The target was ribosomal protein eL22-like 1 from Amniota, a paralogue of the ribosomal protein eL22. The sequence used may represent a single domain of it.

Target sequence: MAPQKDKKPKKSTWRFHLDLTHPVEDGIFDSGNFEQFLREKVKVNGKTGNLGNVVHIERLKNKITVVSEKQFSKRYLKYLTKKYLKKNNLRDWLRVVASDKETYELRYFQISQDEDGSESED

The starting design was a helical minibinder of 88 residues.

Starting binder sequence: MSSSESAKKEFEKFLKLLRKLAEKSGYKHTFDILIKNLQKKRDKIGDKEFKRLRRLLKIFKRFIPKDLRDIIEKAEKILAKLEKLFKQ

The predicted pose of the binder on its target:
């Protein structure tokens, strides 16, 4: 009897998450609007606006999950997210950062020198 | 006046400063969303929300035009007053 599970490569489903918690809780990000943007912009077979049964997008609280039955790169999700941030003039505040293998998170740019600058001058 | 009336007055001053930032900073969309959400949550603002707002104003202060920093600093002062009024 041949070994049944010699190959480990995964396969035909790609799943990625967008964690929007920080800017949503801070009150400067509309996650519903972003979800709709993704539904409209994700291309399937070179066409937008037609996710069909190939790409599924769901939003639960402050996270969006994208599941694709066709090849879908994490980088493509980052690209679309950056496009949304630029369209909504949020790029100055927010970066798209990998928080783990399957997840991007929206984080603010680092603010490491504020206390130095403000207290030294007064 | 009562502390509730003082809190209401200070909250309106806070929103007024945010509206100035919306019109002058170049980040109208961001400030408009913030104002809308604050008005919705007016009666539900607690310690966590004040902490988030304080941090958020610090972030904004680094990126807005330099001539608008006094407006953000005024907003920071009002936020501190509001926090004290809401702890009652």
């Amino acid at each position: 009897m041949a070994p049944q599970k010699d190959k480990k490569p995964k396969k035909s489903t790609w799943r990625f998450h967008l964690d929007l918690t920080h800017p949503v809780e801070d009150g400067i990000f509309d996650s519903g609007n972003f979800e709709q943007f993704l539904r409209e912009k994700v291309k399937v077979n070179g066409k937008t606006g037609n996710l069909g049964n190939v790409v599924h997008i769901e939003r639960l609280k402050n996270k969006i999950t994208v599941v694709s039955e066709k090849q879908f790169s994490k980088r493509y999700l980052k690209y679309l997210t950056k496009k949304y941030l630029k369209k909504n003039n949020l790029r100055d505040w927010l970066r798209v950062v990998a928080s783990d293998k399957e997840t991007y998170e929206l984080r603010y740019f680092q603010i490491s020198q504020d206390e130095d600058g403000s207290e030294s001058e007064d | 006046m009562s502390s509730s009336e003082s809190a209401k007055k200070e909250f309106e001053k806070f929103l007024k400063l945010l509206r100035k930032l919306a019109e002058k900073s170049g980040y109208k969309h961001t400030f408009d969303i913030l104002i809308k959400n604050l008005q919705k949550k007016r009666d539900k603002i607690g310690d966590k929300e004040f902490k988030r707002l304080r941090r958020l104003l610090k972030i904004f202060k680094r990126f807005i035009p330099k001539d608008l920093r006094d407006i953000i600093e005024k907003a920071e002062k009002i936020l501190a007053k509001l926090e004290k009024l809401f702890k009652q």

Everything reported here, complexes and outcomes alike, is a structure prediction model's opinion of the interface and was never measured at the bench.

In the starting model, the binder met the target through the loop before its second helix, through that helix, and through its third helix. In the loop, the backbone of binder Gly26 hydrogen-bonded to target Asn89, while binder Tyr27 hydrogen-bonded to target Asp92 and packed against it and target Trp93. Along helix 2, binder His29 hydrogen-bonded to target Asn88, Thr30 lay against target Ile28 and Trp93 and hydrogen-bonded to the latter, and Ile33 packed on Ile28. Binder Leu34 also covered Ile28 and shared a backbone-to-backbone hydrogen bond with target Gly27, whose backbone also received a hydrogen bond from the side chain of binder Asn37. On helix 3, binder Arg52 and Arg55 formed salt bridges with target Glu25 and Asp26, respectively. Leu56 packed on Asp26, Ile28 and Tyr108 of the target, Ile59 on Tyr108 and Ile111, and both Phe60 and Phe63 on Trp93. This design served as the first template.

### Tyr27Arg with Leu34Tyr

The first variant combined Tyr27Arg, in the loop, with Leu34Tyr, in helix 2. It is expected to be a much weaker binder, and the template was kept. Tyr27 had held target Asp92 and Trp93, and Leu34 had covered target Ile28 beside its backbone bond to Gly27. The model found no dependable placement for the variant, so no replacement contacts could be read. The bulkier, more polar tyrosine may have suited the surroundings of Ile28 poorly, but the two changes were not separated.

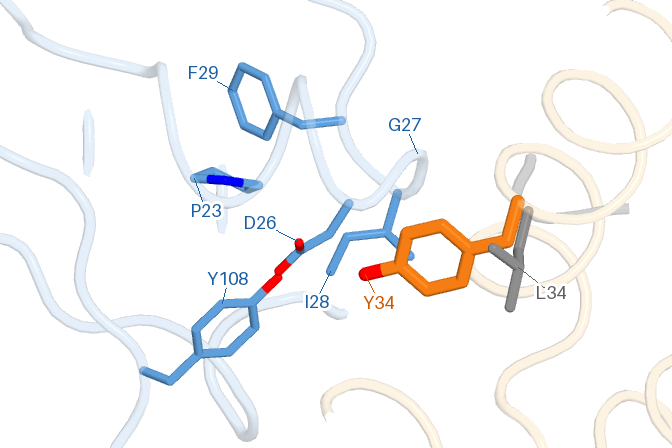
Leu34Tyr laid onto the template's pose, with the old side chain in gray, the new one in orange, and target residues including Gly27, Ile28 and Tyr108 in blue. Only one of the repeated predictions is pictured each time, with dashes for its possible hydrogen bonds; only those that persist from model to model count as bonds in the text.

### Phe63Met

The next variant carried a single change in helix 3, Phe63Met. Its predicted binding is weaker, and the template stayed as it was. Phe63 had packed on target Trp93; Met63 kept that contact and also reached target Asp92. The contact list therefore shows no obvious loss. One possible reason is that methionine, being nonpolar, had little to offer the charged Asp92.

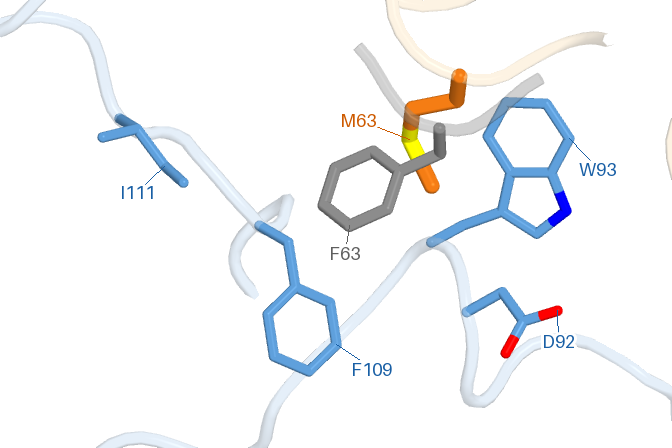
Phe63Met in helix 3, shown near target Asp92, Trp93, Phe109 and Ile111.

### Arg52Leu with Arg62Met

Two arginines of helix 3 were replaced together, through Arg52Leu and Arg62Met. The variant is far inferior to the template by the score and was not carried forward. Arg52 had packed on target Glu25 and formed a salt bridge with it, whereas Arg62 had only grazed target Ile111, Gln113 and Asp114. With both changed, the predicted complex lacked a trustworthy arrangement. The loss of positive charge facing an acidic residue is a plausible cause, although this pair could not show which arginine mattered.

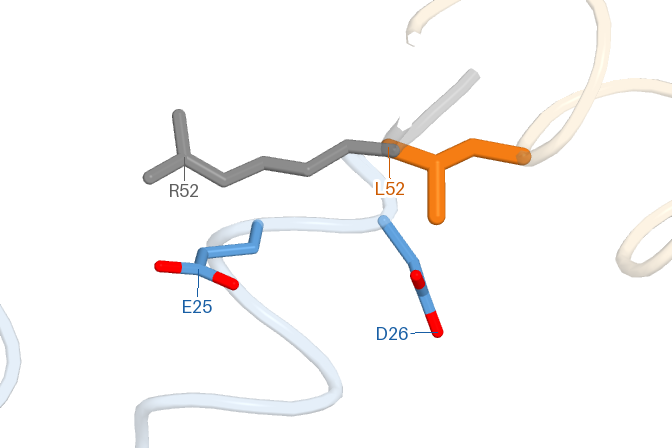
Arg52Leu in helix 3, shown near target Glu25 and Asp26.

### Thr30Ile with Leu56Ile

This variant joined Thr30Ile in helix 2 to Leu56Ile in helix 3. It scores below the template, which therefore remained in use. Ile30 still packed on target Ile28 and Trp93 and added target Leu90, but the hydrogen bond from Thr30 to Trp93 was gone. Ile56 kept target Asp26 and Ile28 but no longer touched Tyr108. The differently shaped side chain at position 56 may have cost useful packing, yet the result belongs to the pair.

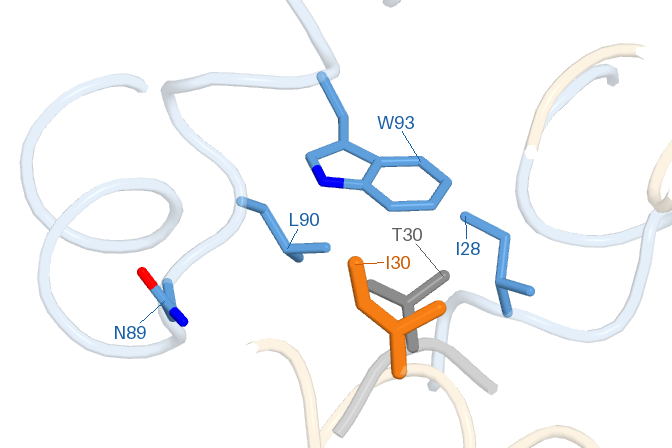
Thr30Ile in helix 2, shown near target Ile28, Asn89, Leu90 and Trp93.

### Ile33Thr with Ile59Arg

Here Ile33Thr, in helix 2, was paired with Ile59Arg, in helix 3. The model predicted a large gain, and both changes passed into the new template. Ile33 had packed only on target Ile28; Thr33 kept that contact and extended to target Phe29 and Asp30. Arg59 retained the packing of Ile59 on target Tyr108 and Ile111, and its side chain added a hydrogen bond to the backbone of Phe109. The likely benefit is that both positions gained contacts without giving up old ones, but how much each contributed is unknown.

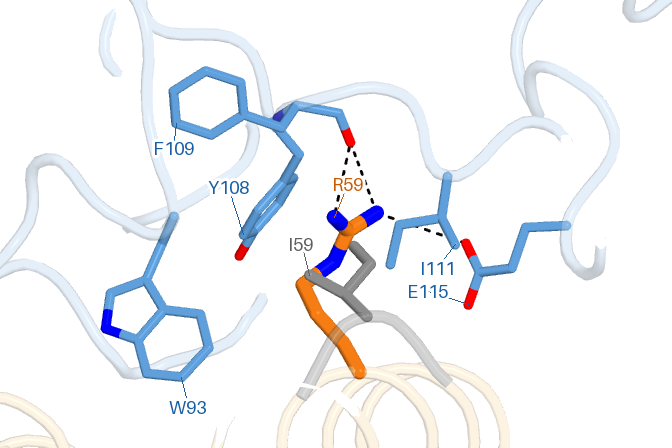
Ile59Arg in helix 3, shown near target Trp93, Tyr108, Phe109, Ile111 and Glu115.

### His29Gln

His29Gln, near the start of helix 2, was tested alone. A plain predicted loss followed, and His29 was retained. In the template His29 hydrogen-bonded to target Asn88 and packed on both Asn88 and Leu90. Gln29 preserved the hydrogen bond and the packing on Asn88 but lost Leu90. Without histidine's ring, the flexible polar side chain was probably a poorer neighbor for the nonpolar leucine.

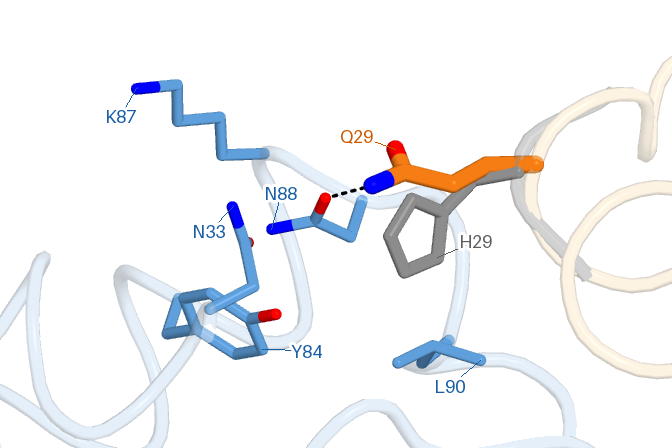
His29Gln in helix 2, shown near target Asn33, Tyr84, Lys87, Asn88 and Leu90.

### Arg59Pro

Position 59 was then revisited with Arg59Pro. The variant is expected to be a much weaker binder, so the template kept its arginine. Arg59 had packed on target Tyr108 and Ile111 and hydrogen-bonded to the backbone of Phe109. With Pro59 the model could not place the binder convincingly. Proline tends to disrupt helices, and this position lies within helix 3, so damage to the binder's own fold is a reasonable suspicion.

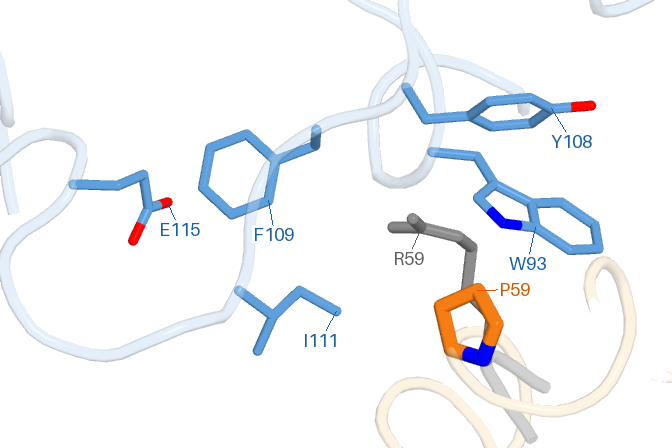
Arg59Pro in helix 3, shown near target Trp93, Tyr108, Phe109, Ile111 and Glu115.

### Arg59Phe

A further variant at this site carried Arg59Phe. By the score it was level with the template, which was left unchanged. Phe59 still packed on target Tyr108 and gained Trp93, while giving up Ile111 and the hydrogen bond to the backbone of Phe109. Aromatic contact with Trp93 may have offset what the arginine had supplied, which suggests that the hydrogen bond was useful but replaceable.

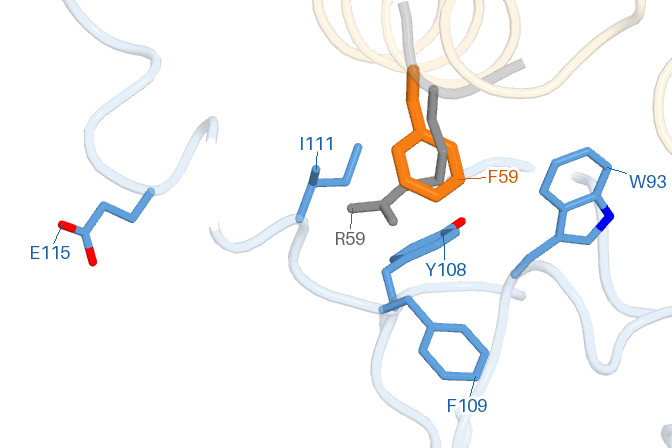
Arg59Phe in helix 3, shown near target Trp93, Tyr108, Phe109, Ile111 and Glu115.

### His29Phe with Leu56Ile

His29Phe, in helix 2, was combined with Leu56Ile, in helix 3. Predicted binding is weaker than for the template, and neither change was kept. Phe29 packed on target Asn33 and Asn88 but lost Leu90 and the hydrogen bond to Asn88. Ile56 kept Asp26 and Ile28 of the target but not Tyr108. Elsewhere, Thr30 lost its hydrogen bond to Trp93, Asn37 its packing on Gly27, and Arg59 its packing on Ile111. Phenylalanine's side chain cannot hydrogen-bond to an asparagine as histidine's can, which may have contributed, but the losses were spread too widely to assign to one change.

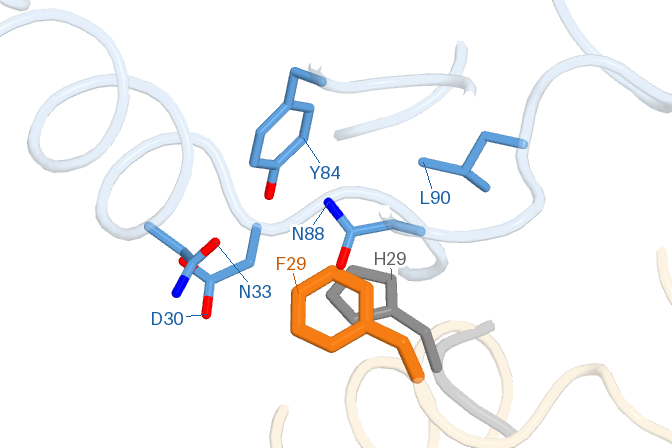
His29Phe in helix 2, shown near target Asp30, Asn33, Tyr84, Asn88 and Leu90.

### Leu34Pro with Arg62Met

This variant brought together Leu34Pro in helix 2 and Arg62Met in helix 3. It scores far below the template, which was retained. Leu34 had packed on target Gly27 and Ile28 and shared the backbone hydrogen bond with Gly27; Arg62 by then formed a salt bridge with target Asp114. No reliable pose emerged with the two replacements. A proline inside helix 2 probably disturbed the helix, while methionine could not have maintained the charge pairing. The separate costs remain unresolved.

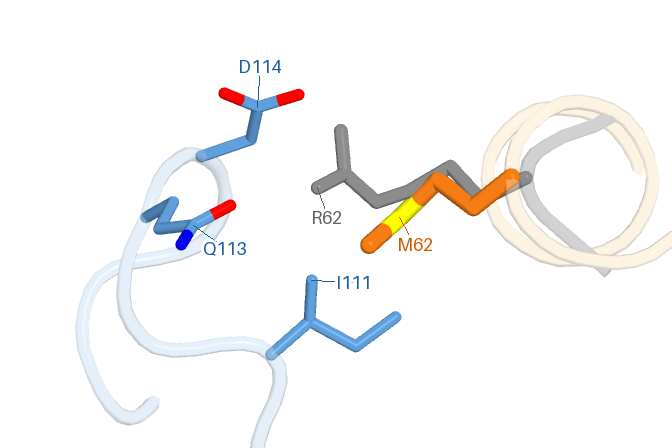
Arg62Met laid onto the template's pose, shown near target Ile111, Gln113 and Asp114.

### Arg52Leu

Arg52Leu was now tried by itself. The model again predicted a large loss, and Arg52 stayed in the template. The arginine had packed on target Glu25 and paired with its charge; with Leu52, the interface could no longer be modelled with confidence. Because nothing else had changed, this variant tied a severe predicted penalty to position 52 alone. Leucine has no charge with which to answer Glu25, the most likely explanation.

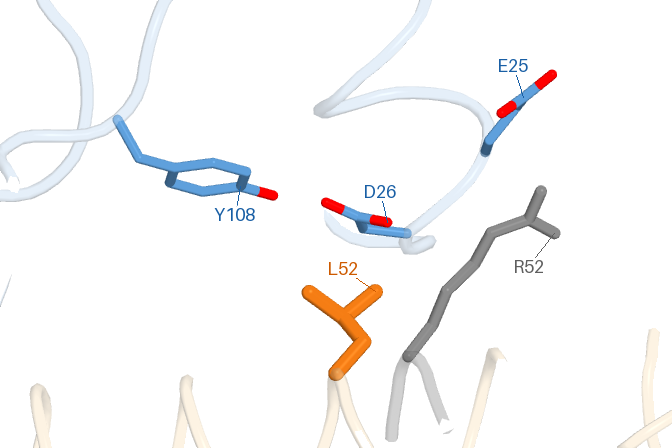
Arg52Leu as a single change in helix 3, shown near target Glu25, Asp26 and Tyr108.

### Thr30Met

Thr30Met altered helix 2 alone. The variant is superior to the template by the score and replaced it. Thr30 had packed on target Ile28 and hydrogen-bonded to Trp93. Met30 gave up that hydrogen bond but packed on Ile28, Leu90 and Trp93, and binder Ile64 also came to rest on Trp93. A long, nonpolar side chain probably suited this greasy patch. Ile30 had reached the same target residues in a weaker variant, but alongside Leu56Ile, so the two results do not conflict.

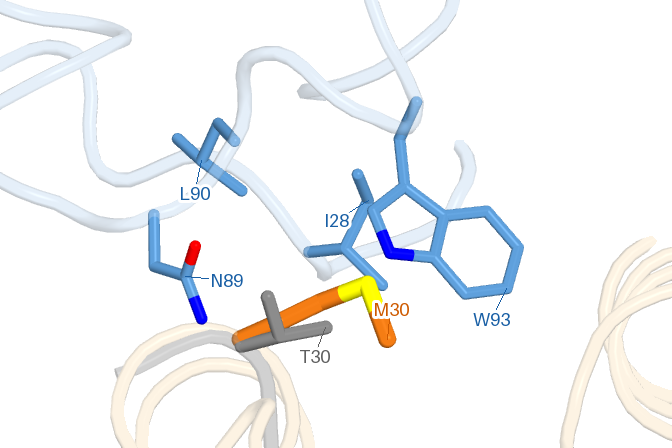
Thr30Met in helix 2, shown near target Ile28, Asn89, Leu90 and Trp93.

### Gly26Lys with Phe63Lys

Two lysines were introduced together, Gly26Lys in the loop and Phe63Lys in helix 3. The pair is expected to be a stronger binder, and both changes entered the template. Lys26 kept the backbone hydrogen bond to target Asn89 and added a salt bridge with Asp92. Lys63 remained packed on Trp93, and its side chain hydrogen-bonded to the backbone of Asp92, though the contact of Phe63 with Ile111 disappeared, as did that of Arg59 with Trp93. Positive charge near the acidic Asp92 offers a sensible reason for the gain, which cannot be divided between the lysines.

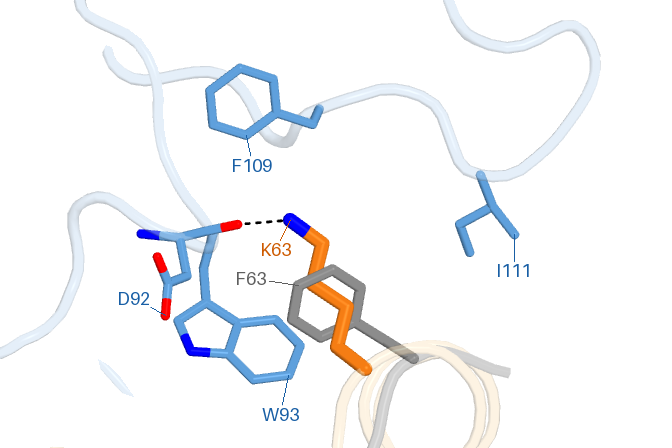
Phe63Lys in helix 3, shown near target Asp92, Trp93, Phe109 and Ile111.

### Lys58Arg with Lys87Ser

Lys58Arg, in helix 3, was joined by Lys87Ser, in helix 4. The predicted effect was negligible, and the template was not altered. Neither lysine had made a lasting contact with the target, and neither replacement made one. Residues this detached from the interface probably had little direct influence on it.

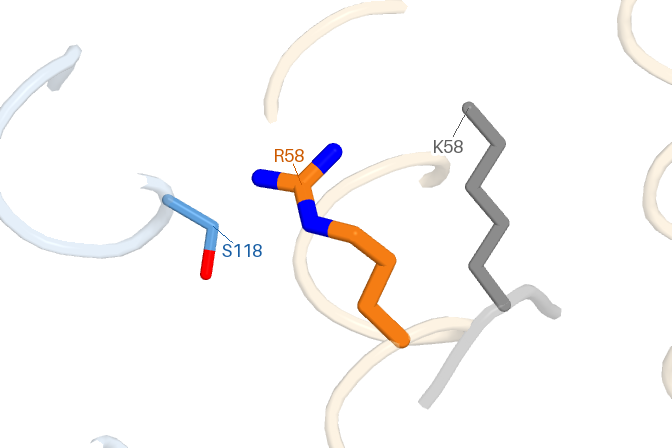
Lys58Arg in helix 3, shown near target Ser118.

### Arg54Lys with Lys58Arg

Arg54Lys and Lys58Arg, both in helix 3, exchanged one basic residue for another. The score hardly distinguished this variant from the template, which stood. Neither position touched the target steadily before or after. Binder Arg62 did gain a salt bridge with target Glu115, but no clear benefit accompanied it. The preserved positive charge at both sites fits the neutral result.

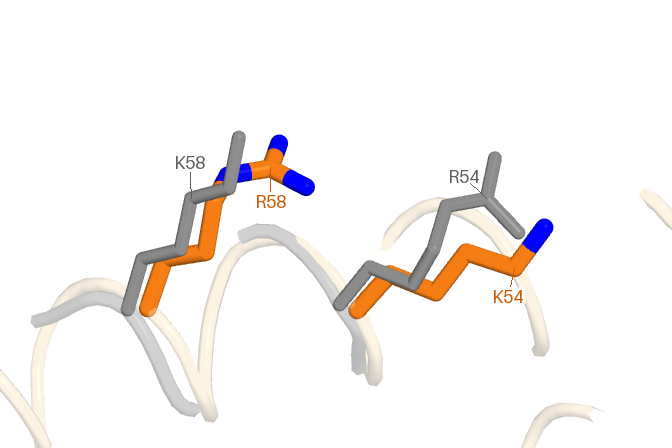
Arg54Lys and Lys58Arg in helix 3, with no target residue close enough to be drawn.

### Lys41Ala

Finally, Lys41Ala was introduced in helix 2. The outcome was a large predicted loss, and the lysine was restored. Lys41 had made no steady contact with the target, whereas Ala41 packed on target Ile111 in a binder that had settled into a different pose. The contacts do not explain why removing this lysine should have shifted the whole arrangement.

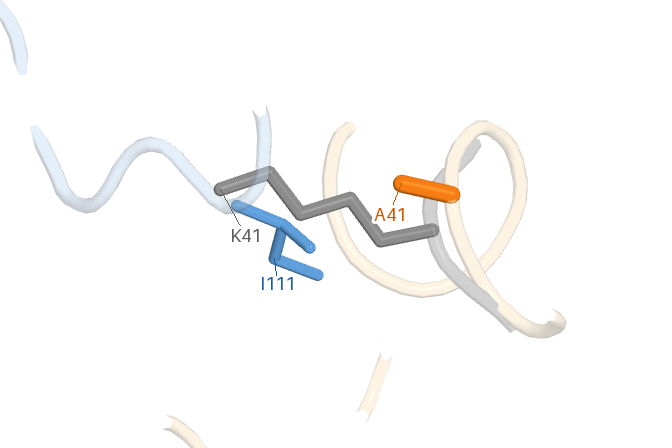
Lys41Ala in helix 2, with the old binder laid onto the new pose, shown near target Ile111.

### The best design

The best design overall was the template that had gained Gly26Lys and Phe63Lys. It also carried Thr30Met, Ile33Thr and Ile59Arg, and it scores far above the starting design.

Best binder sequence: MSSSESAKKEFEKFLKLLRKLAEKSKYKHMFDTLIKNLQKKRDKIGDKEFKRLRRLLKRFKRKIPKDLRDIIEKAEKILAKLEKLFKQ

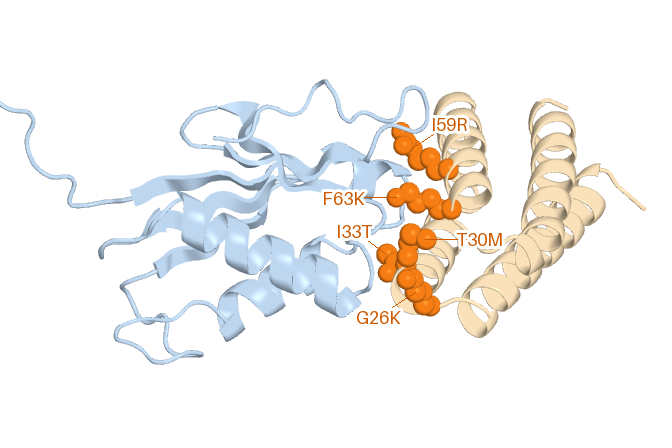
The whole complex, with the target in pale blue, the binder in pale orange, and the side chains changed from the start, at positions 26, 30, 33, 59 and 63, as orange spheres.

### What this target wants from a binder

The predictions favor a binder that covers the nonpolar surface around target Ile28, Leu90 and Trp93 while answering the acidic residues at its edges. Binder position 30 favored a long, nonpolar methionine. Position 34 favored leucine, which packed on Ile28; tyrosine and proline there appeared only in poorly predicted pairs. Leucine also looked preferable to isoleucine at position 56, although that change was never tested alone.

Basic side chains suited the acidic edge. Arg52, facing Glu25, had the clearest support, since its replacement by leucine was severely penalized even alone. Lysines at 26 and 63, near Asp92, were favored as a pair, while methionine at 63 was not. At position 29, histidine combined a hydrogen bond to Asn88 with ring packing; glutamine was weaker alone, and phenylalanine was weaker in a pair.

Position 59 accepted arginine or phenylalanine about equally, so a large side chain able to pack on Tyr108 seems to matter more than its charge. Thr33 was favored only together with Arg59. Prolines within the interface helices are best avoided, as is the loss of the positive charge at position 52. Swaps at positions 54, 58 and 87 offered little, but the result at Lys41 warns that a residue without steady contacts is not always free to change.